Researcher: How does an antibody grip a surface where nonpolar helix side chains sit among loop backbone and charged groups? The target is a bacterial DNA-binding transcriptional regulator with an XRE-family helix-turn-helix domain.

Target: MDDIALYEAAKAADDGNRIPAEVLYATLDGAHRIKAWRNYRKLTLQALADSAGISKAFLSQIENGKRTGTIAVLSALARALDVPVDLLAE

Starting Fv: VH: QVQLQQSGTELKKPGASVKISCKATGYTFTGSAMEWIKQRPGHGLEWIGEILPSKGLTNYNENFKGKATFTANTSSNTVYMQLSSLTSEDSAVYYCARRDPSGWSAYWGQGTLVTVSA VL: DIVMTQSQKFMSTSVGDRVSVTCKASQNVNNFLAWYQEKPGQSPKTLIYSATNRFSGVPDRFTGSASGTDFTLTITNVQSEDLAEYFCQQYLQNPLTFGGGTKLEIK

Here is the predicted structure of the unmutated complex.
């Protein structure tokens, strides 16, 4: 884990929306940001999918980079994760 | 009250490009997507694509990749669509529409007529 | 691409009636479905989002419902101002796609 990379990522994301260290470390290690936030919120794949109104399979495809969600899907996930959609869009 | 004001009618020659604007008033840009829709008589509605202006995230219909390009100016609450290499098939009314922060398309612009003729 | 089919291109009804406009998705779109109204000479307006939710200001005589991939817009107590074309749209997957439209005529 590179402390300089962590600092730079936190600084680049600082627009008044704090990113927890657990989420940041997971994304730096290559996890999809939706999966990182889901794990931080202690949600199962099924629970998040249900809350966002999509299938578990579809969410899995998004988290594995097999599919890019529409902005509407990202917005539904953002609400379910209680984060601004901007934190999921990159 | 949310309103979307589009730029006015465009008359263009084949091979030219055009850039139409969609200015949002009555809300902030954060968290809201804009989409672009093409309407020709007898062809119904075609989705061109969408943009999340705060991050510049774009999704394009494959049929419009290379034809349409979206940009945004968040300081003026305006999104743009540029259409390149115009042909008569690009003659249409073009709508912008805004998705509510709750995730759903809520508001439509008044439409912009683009006419391409020699 | 997800094909949205509105099998009835034209419907005719009378003031006070109940009508149902149908839309079928070629695959599961969950509840990522909207209904739009386009009155003559006007731009489209949103009626329903998330398959069943009325947009702000839409009268409660407009109701969206879903069963699997079959979606229905029901208009009760039809009014003369409901003369319009009605479109469904799925917004789960790129490209977002519209139904072909259903023109409602009022006698």
């Amino acid at each position: 884990m590179d402390d300089i990379a962590l600092y730079e990522a936190a600084k680049a994301a600082d627009d008044g929306n704090r990113i927890p260290a657990e989420v940041l470390y997971a994304t730096l290690d290559g996890a999809h940001r939706i999966k990182a936030w889901r794990n931080y919120r202690k949600l199962t794949l099924q629970a998040l999918a249900d809350s966002a109104g999509i299938s578990k399979a579809f969410l899995s495809q998004i988290e594995n980079g097999k599919r890019t969600g529409t902005i509407a899907v990202l917005s539904a996930l953002a609400r379910a994760l209680d984060v601004p959609v901007d934190l999921l869009a990159e | 009250q949310v309103q979307l004001q589009q730029s006015g009618t465009e008359l263009k020659k084949p091979g030219a490009s055009v850039k139409i604007s969609c200015k949002a008033t009555g809300y902030t840009f954060t968290g809201s997507a804009m989409e672009w829709i093409k309407q020709r008589p007898g062809h119904g509605l075609e989705w061109i694509g969408e943009i999340l202006p705060s991050k510049g995230l774009t999704n394009y219909n494959e049929n419009f990749k290379g034809k349409a390009t979206f940009t945004a100016n968040t300081s003026s609450n305006t999104v743009y669509m540029q259409l390149s290499s115009l042909t008569s098939e690009d003659s249409a009314v073009y709508y912008c529409a805004r998705r509510d922060p709750s995730g759903w398309s809520a508001y439509w612009g008044q439409g912009t007529l683009v006419t391409v003729s020699a | 691409d997800i094909v949205m089919t509105q099998s009835q291109k034209f419907m005719s009804t009378s003031v006070g009636d109940r009508v149902s406009v149908t839309c079928k998705a070629s695959q599961n779109v969950n509840n990522f479905l909207a209904w739009y109204q386009e009155k003559p000479g006007q731009s489209p307006k949103t009626l329903i989002y998330s398959a069943t939710n009325r947009f702000s200001g839409v009268p409660d005589r407009f109701t969206g419902s879903a069963s699997g991939t079959d979606f229905t817009l029901t208009i009760t107590n039809v009014q003369s101002e409901d003369l319009a074309e009605y479109f469904c749209q799925q917004y789960l997957q790129n490209p977002l796609t519209f139904g072909g439209g259903t023109k409602l005529e009022i006698k």

Modeller: It has to cover the nonpolar parts while leaving polar groups a partner or access to water. Every structure and outcome here is predicted, with no laboratory measurement behind it. Numbering is sequential along each chain.

Researcher: The first round is VL Y91L, in CDR-L3. Tyr91 packs against target Ala72, and its backbone hydrogen-bonds to target Thr70. Is the variant a stronger or weaker candidate?

Modeller: Stronger, by prediction, so it becomes the reference, the design to beat. Leu91 keeps the hydrogen bond but adds no contact. A smaller nonpolar side chain may simply fit more easily.

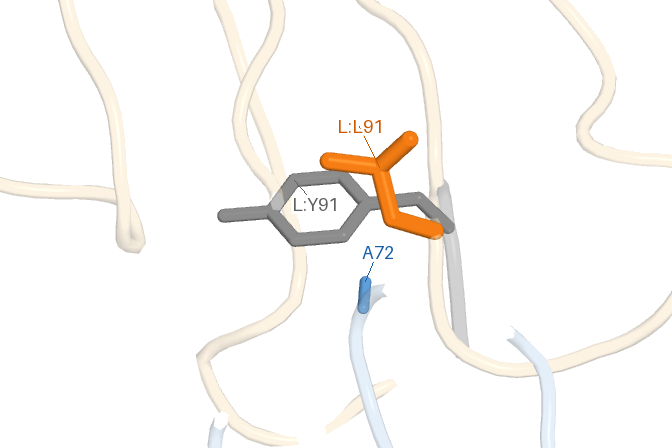
VL Y91L beside target Ala72, with the old side chain gray, the new one orange and the target blue. Dashes in these pictures mark polar contacts in a single prediction; only those that persist from model to model count as bonds in the text.

Researcher: VL Asn31, in CDR-L1, grazes target Gly53. Would N31I improve on the reference?

Modeller: It is a lateral move in the predictions, and Asn31 stays. Isoleucine rests more fully on Gly53, but glycine probably offers too little surface to matter.

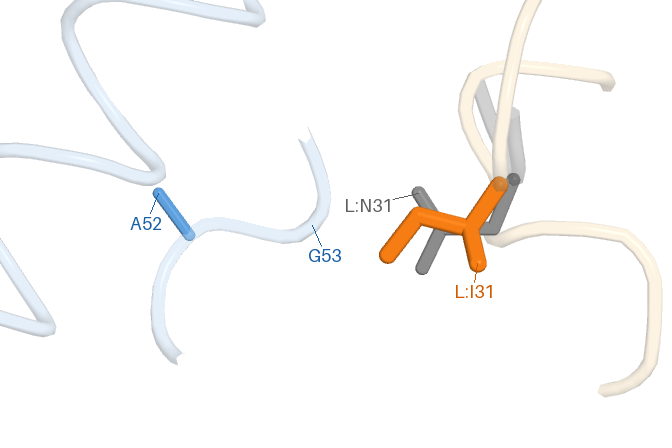
VL N31I with target Ala52 and Gly53.

Researcher: VL Phe32 lies against target Ile54, Ala72, Val73 and Ala76. Does F32M reduce binding?

Modeller: Yes, predicted binding falls. Methionine misses Ala76. VL Asn30 trades its hydrogen bond and packing at target Gly53 for contact with Ile54 and Ser55, while VH Leu57 meets target Ile71. A broad, rigid ring probably covers this nonpolar patch better.

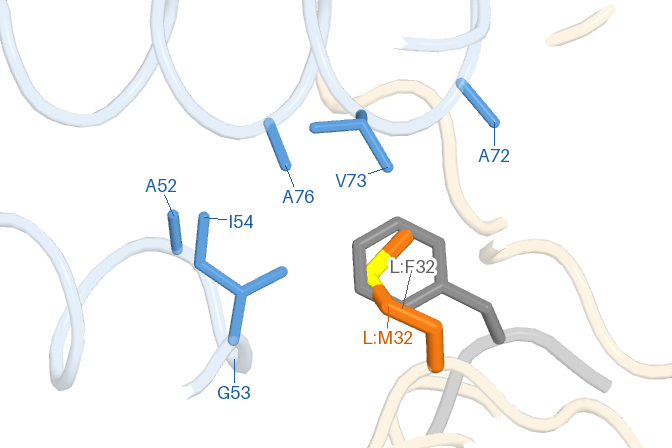
VL F32M with target Ala52, Gly53, Ile54, Ala72, Val73 and Ala76.

Researcher: VH Trp104, in CDR-H3, has no lasting contact with the target. Would W104F mature affinity?

Modeller: Yes, in the model, and it joins the reference. Phe104 makes no steady contact either, but the backbone of VH Pro101 gains a hydrogen bond to target Arg79. The smaller ring may let the loop settle differently.

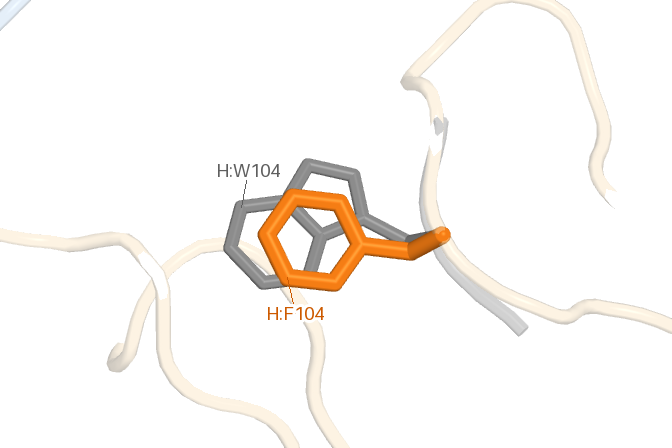
VH W104F, with no target residue near enough to draw.

Researcher: VH Arg99 brushes target Ile71 and Ala72. What affinity change is expected for R99W?

Modeller: A predicted decrease. Trp99 finds no steady contact, and VH Pro101 loses its bond to target Arg79. VH Phe104 reaches target Ala72, while VH Lys55 nears the like-charged target Arg33. The bulky ring seems to rearrange the loop.

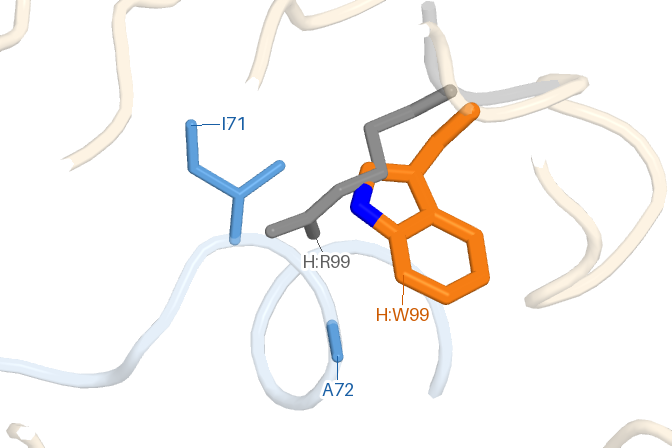
VH R99W with target Ile71 and Ala72.

Researcher: VH Gly103 lightly touches target Ala72, Ser75 and Arg79. Does G103S make a stronger or weaker candidate?

Modeller: Weaker, the model suggests. Serine holds none of those contacts steadily. Glycine may allow a close approach or backbone shape that a side chain hinders.

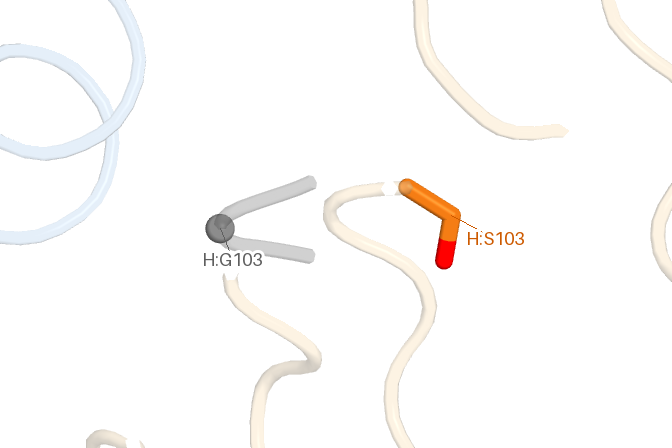
VH G103S, with the old binder laid onto the new pose and no target residue near enough to draw.

Researcher: VH Ser54, in CDR-H2, hydrogen-bonds to target Asp86. Would S54D improve the reference?

Modeller: It is predicted to do about as well, so serine stays. Asp54 gives up the bond and sets a negative charge beside Asp86. That would ordinarily cost something, and the contacts don't explain the tolerance.

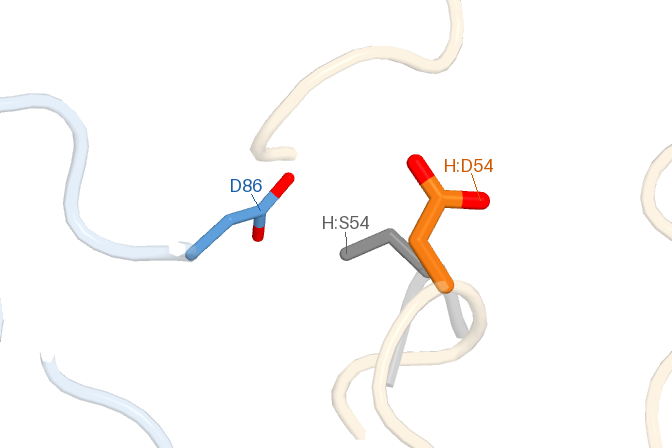
VH S54D with target Asp86.

Researcher: VL Gln93 hydrogen-bonds to target Arg67. Does Q93Y reduce binding?

Modeller: No, predicted binding holds, and the reference is unchanged. Tyrosine lies against target Phe58 and Arg67, perhaps making up in packing for the lost bond.

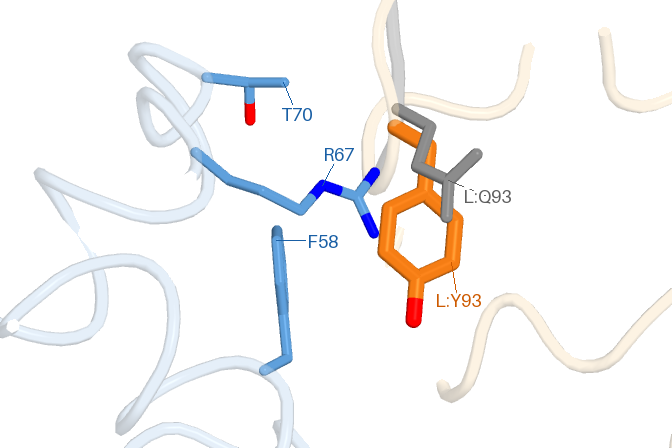
VL Q93Y with target Phe58, Arg67 and Thr70.

Researcher: VH Ala33, in CDR-H1, packs against target Ile71. Would A33G mature affinity?

Modeller: Yes, predicted affinity rises, and the edit is carried forward. Glycine only skims Ile71, so added contact there isn't the reason. Removing the methyl group may relieve crowding or free the backbone.

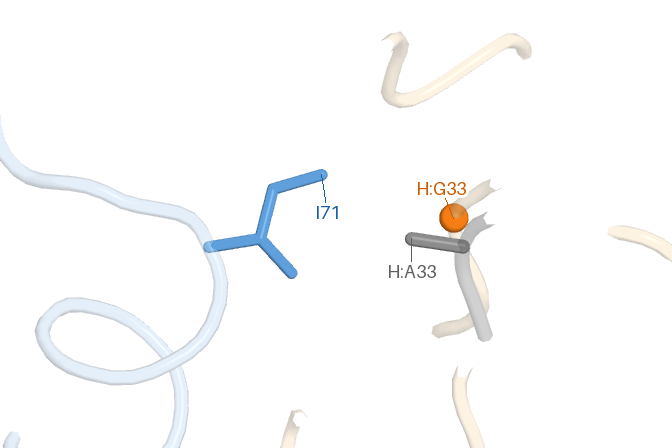
VH A33G with target Ile71.

Researcher: VH Gly31 sits just within reach of target Val85 and Asp86. What change is expected from G31R?

Modeller: None to speak of in predicted affinity, so glycine remains. Arginine contacts target Pro84 and forms a salt bridge with Asp86. The cost of desolvating and ordering it may cancel the gain.

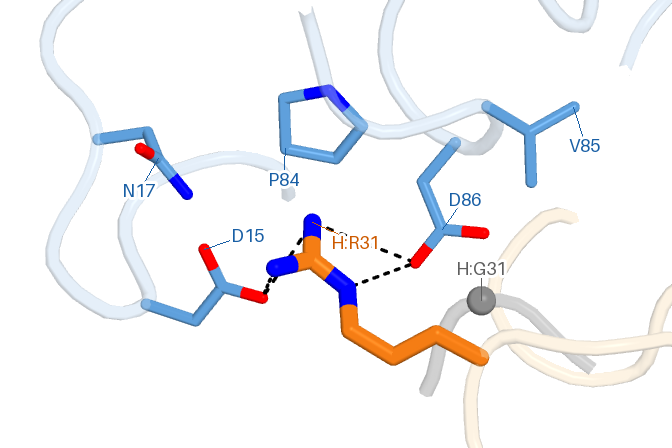
VH G31R with target Asp15, Asn17, Pro84, Val85 and Asp86.

Researcher: In the current reference, VL Leu91 touches target Ala72 and keeps its backbone bond to Thr70. Is L91R stronger or weaker?

Modeller: Far weaker, by prediction. The model can't place the binder reliably, so there are no new contacts to interpret. Tyrosine and leucine both fit, which suggests trouble burying a charge here.

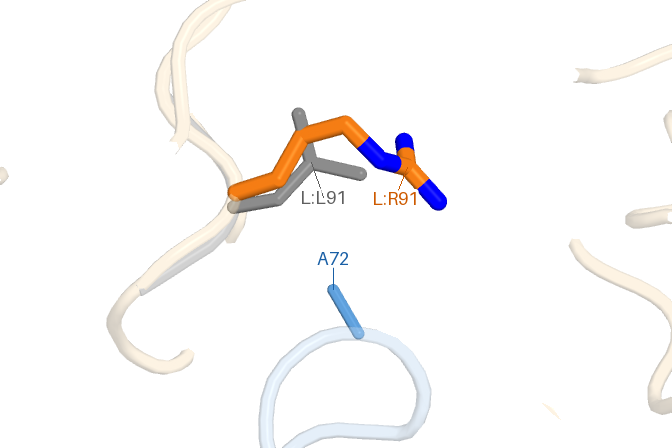
VL L91R laid onto the earlier design's pose, with target Ala72.

Researcher: VH Glu50 rests against target Ile71 and hydrogen-bonds to its backbone. Would E50P improve the reference?

Modeller: No, it is a large predicted setback, with no trustworthy binding arrangement. Proline can't supply that side-chain bond and may also distort the VH strand. This edit can't separate the two effects.

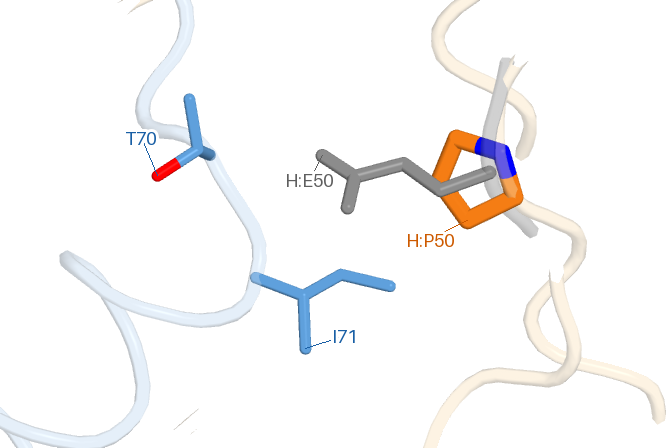
VH E50P laid onto the earlier design's pose, with target Thr70 and Ile71.

Researcher: VL Leu96 sits against target Thr70. Does L96Q reduce binding?

Modeller: No, modelled binding is about level, and leucine is retained. Glutamine also packs on Thr70, so some polarity appears acceptable at a similar size.

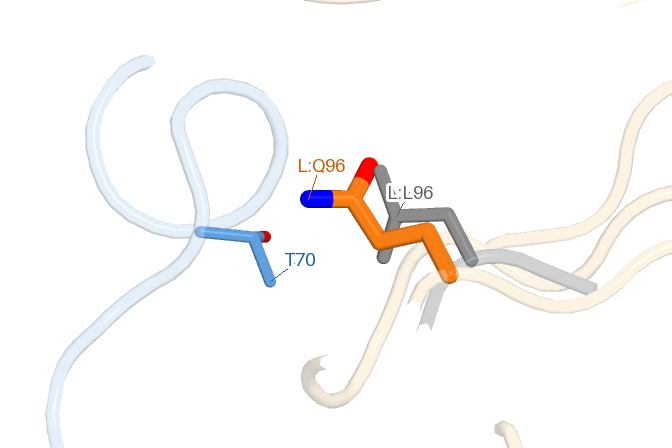
VL L96Q with target Thr70.

Researcher: Would VL L96F, replacing that same leucine against target Thr70, mature affinity?

Modeller: No, it sharply erodes predicted affinity, and the model settles on no convincing complex. Since leucine and glutamine both fit, the ring is probably too wide or rigid.

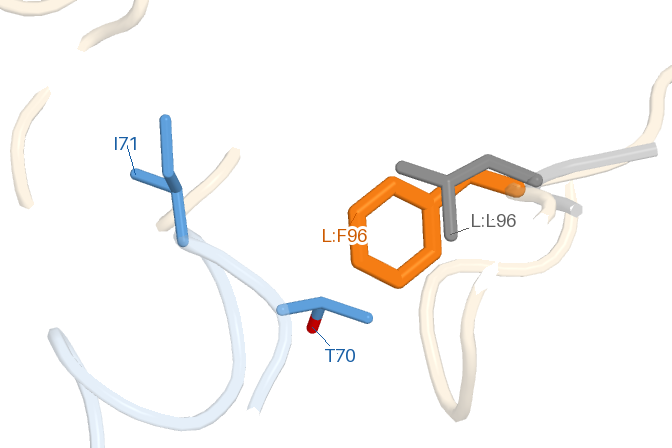
VL L96F laid onto the earlier design's pose, with target Thr70 and Ile71.

Researcher: VH Leu52 makes glancing contact with target Ile71, Asp86 and Ala89. What change is expected from L52F?

Modeller: Essentially none in the prediction, so it isn't adopted. Phenylalanine packs against those residues and target Val85, and VH Lys55 reaches target Glu90. The contacts don't reveal why fuller packing brings no gain.

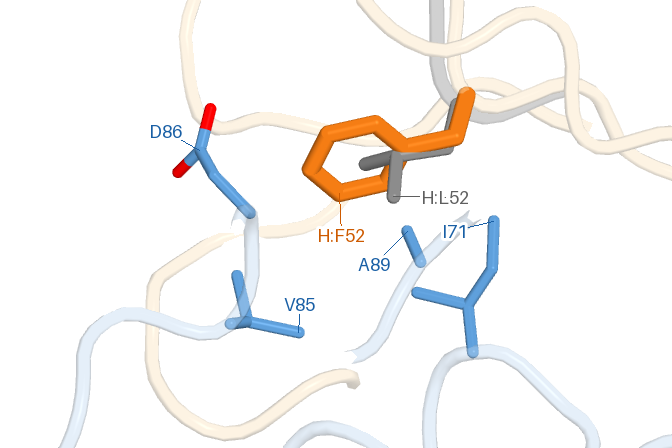
VH L52F with target Ile71, Val85, Asp86 and Ala89.

Researcher: Which design comes out best?

Modeller: The one carrying VL Y91L, VH W104F and VH A33G. Its predicted interface is confident and far better than the starting one.

Final Fv: VH: QVQLQQSGTELKKPGASVKISCKATGYTFTGSGMEWIKQRPGHGLEWIGEILPSKGLTNYNENFKGKATFTANTSSNTVYMQLSSLTSEDSAVYYCARRDPSGFSAYWGQGTLVTVSA VL: DIVMTQSQKFMSTSVGDRVSVTCKASQNVNNFLAWYQEKPGQSPKTLIYSATNRFSGVPDRFTGSASGTDFTLTITNVQSEDLAEYFCQQLLQNPLTFGGGTKLEIK

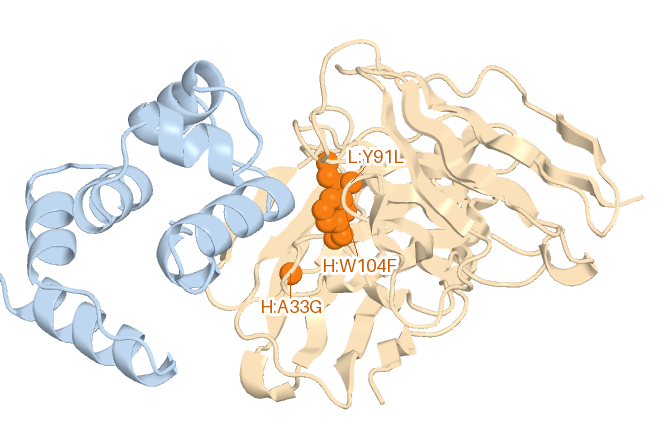
The final complex, with the target pale blue, the binder pale orange and the side chains that differ from the start as orange spheres.

Researcher: What does this target want from a binder?

Modeller: The predictions favor a close, uncrowded fit around target Thr70, Ile71 and Ala72. That means VH Glu50 bonding to the Ile71 backbone, leucine at VL 91, a side chain of about leucine's size at VL 96, and glycine at VH 33. The nonpolar patch of target Ile54, Ala72, Val73 and Ala76 prefers the ring of VL Phe32 to methionine.

Target Arg79 bonds to the backbones of VH Pro101 and Ser102, in a loop that does best with Arg99, Gly103 and Phe104. VL Asn30 and VH Asn59 bond to the backbones of target Gly53 and Gly69, and VL Leu92 covers target Phe58, though none of these binder positions is tested by an edit.

VH 31, 52 and 54 and VL 31 and 93 tolerate the substitutions tried, without predicted gain. The predictions argue most strongly against arginine at VL 91, proline at VH 50 and phenylalanine at VL 96, and also against added bulk at VH 99 or 103.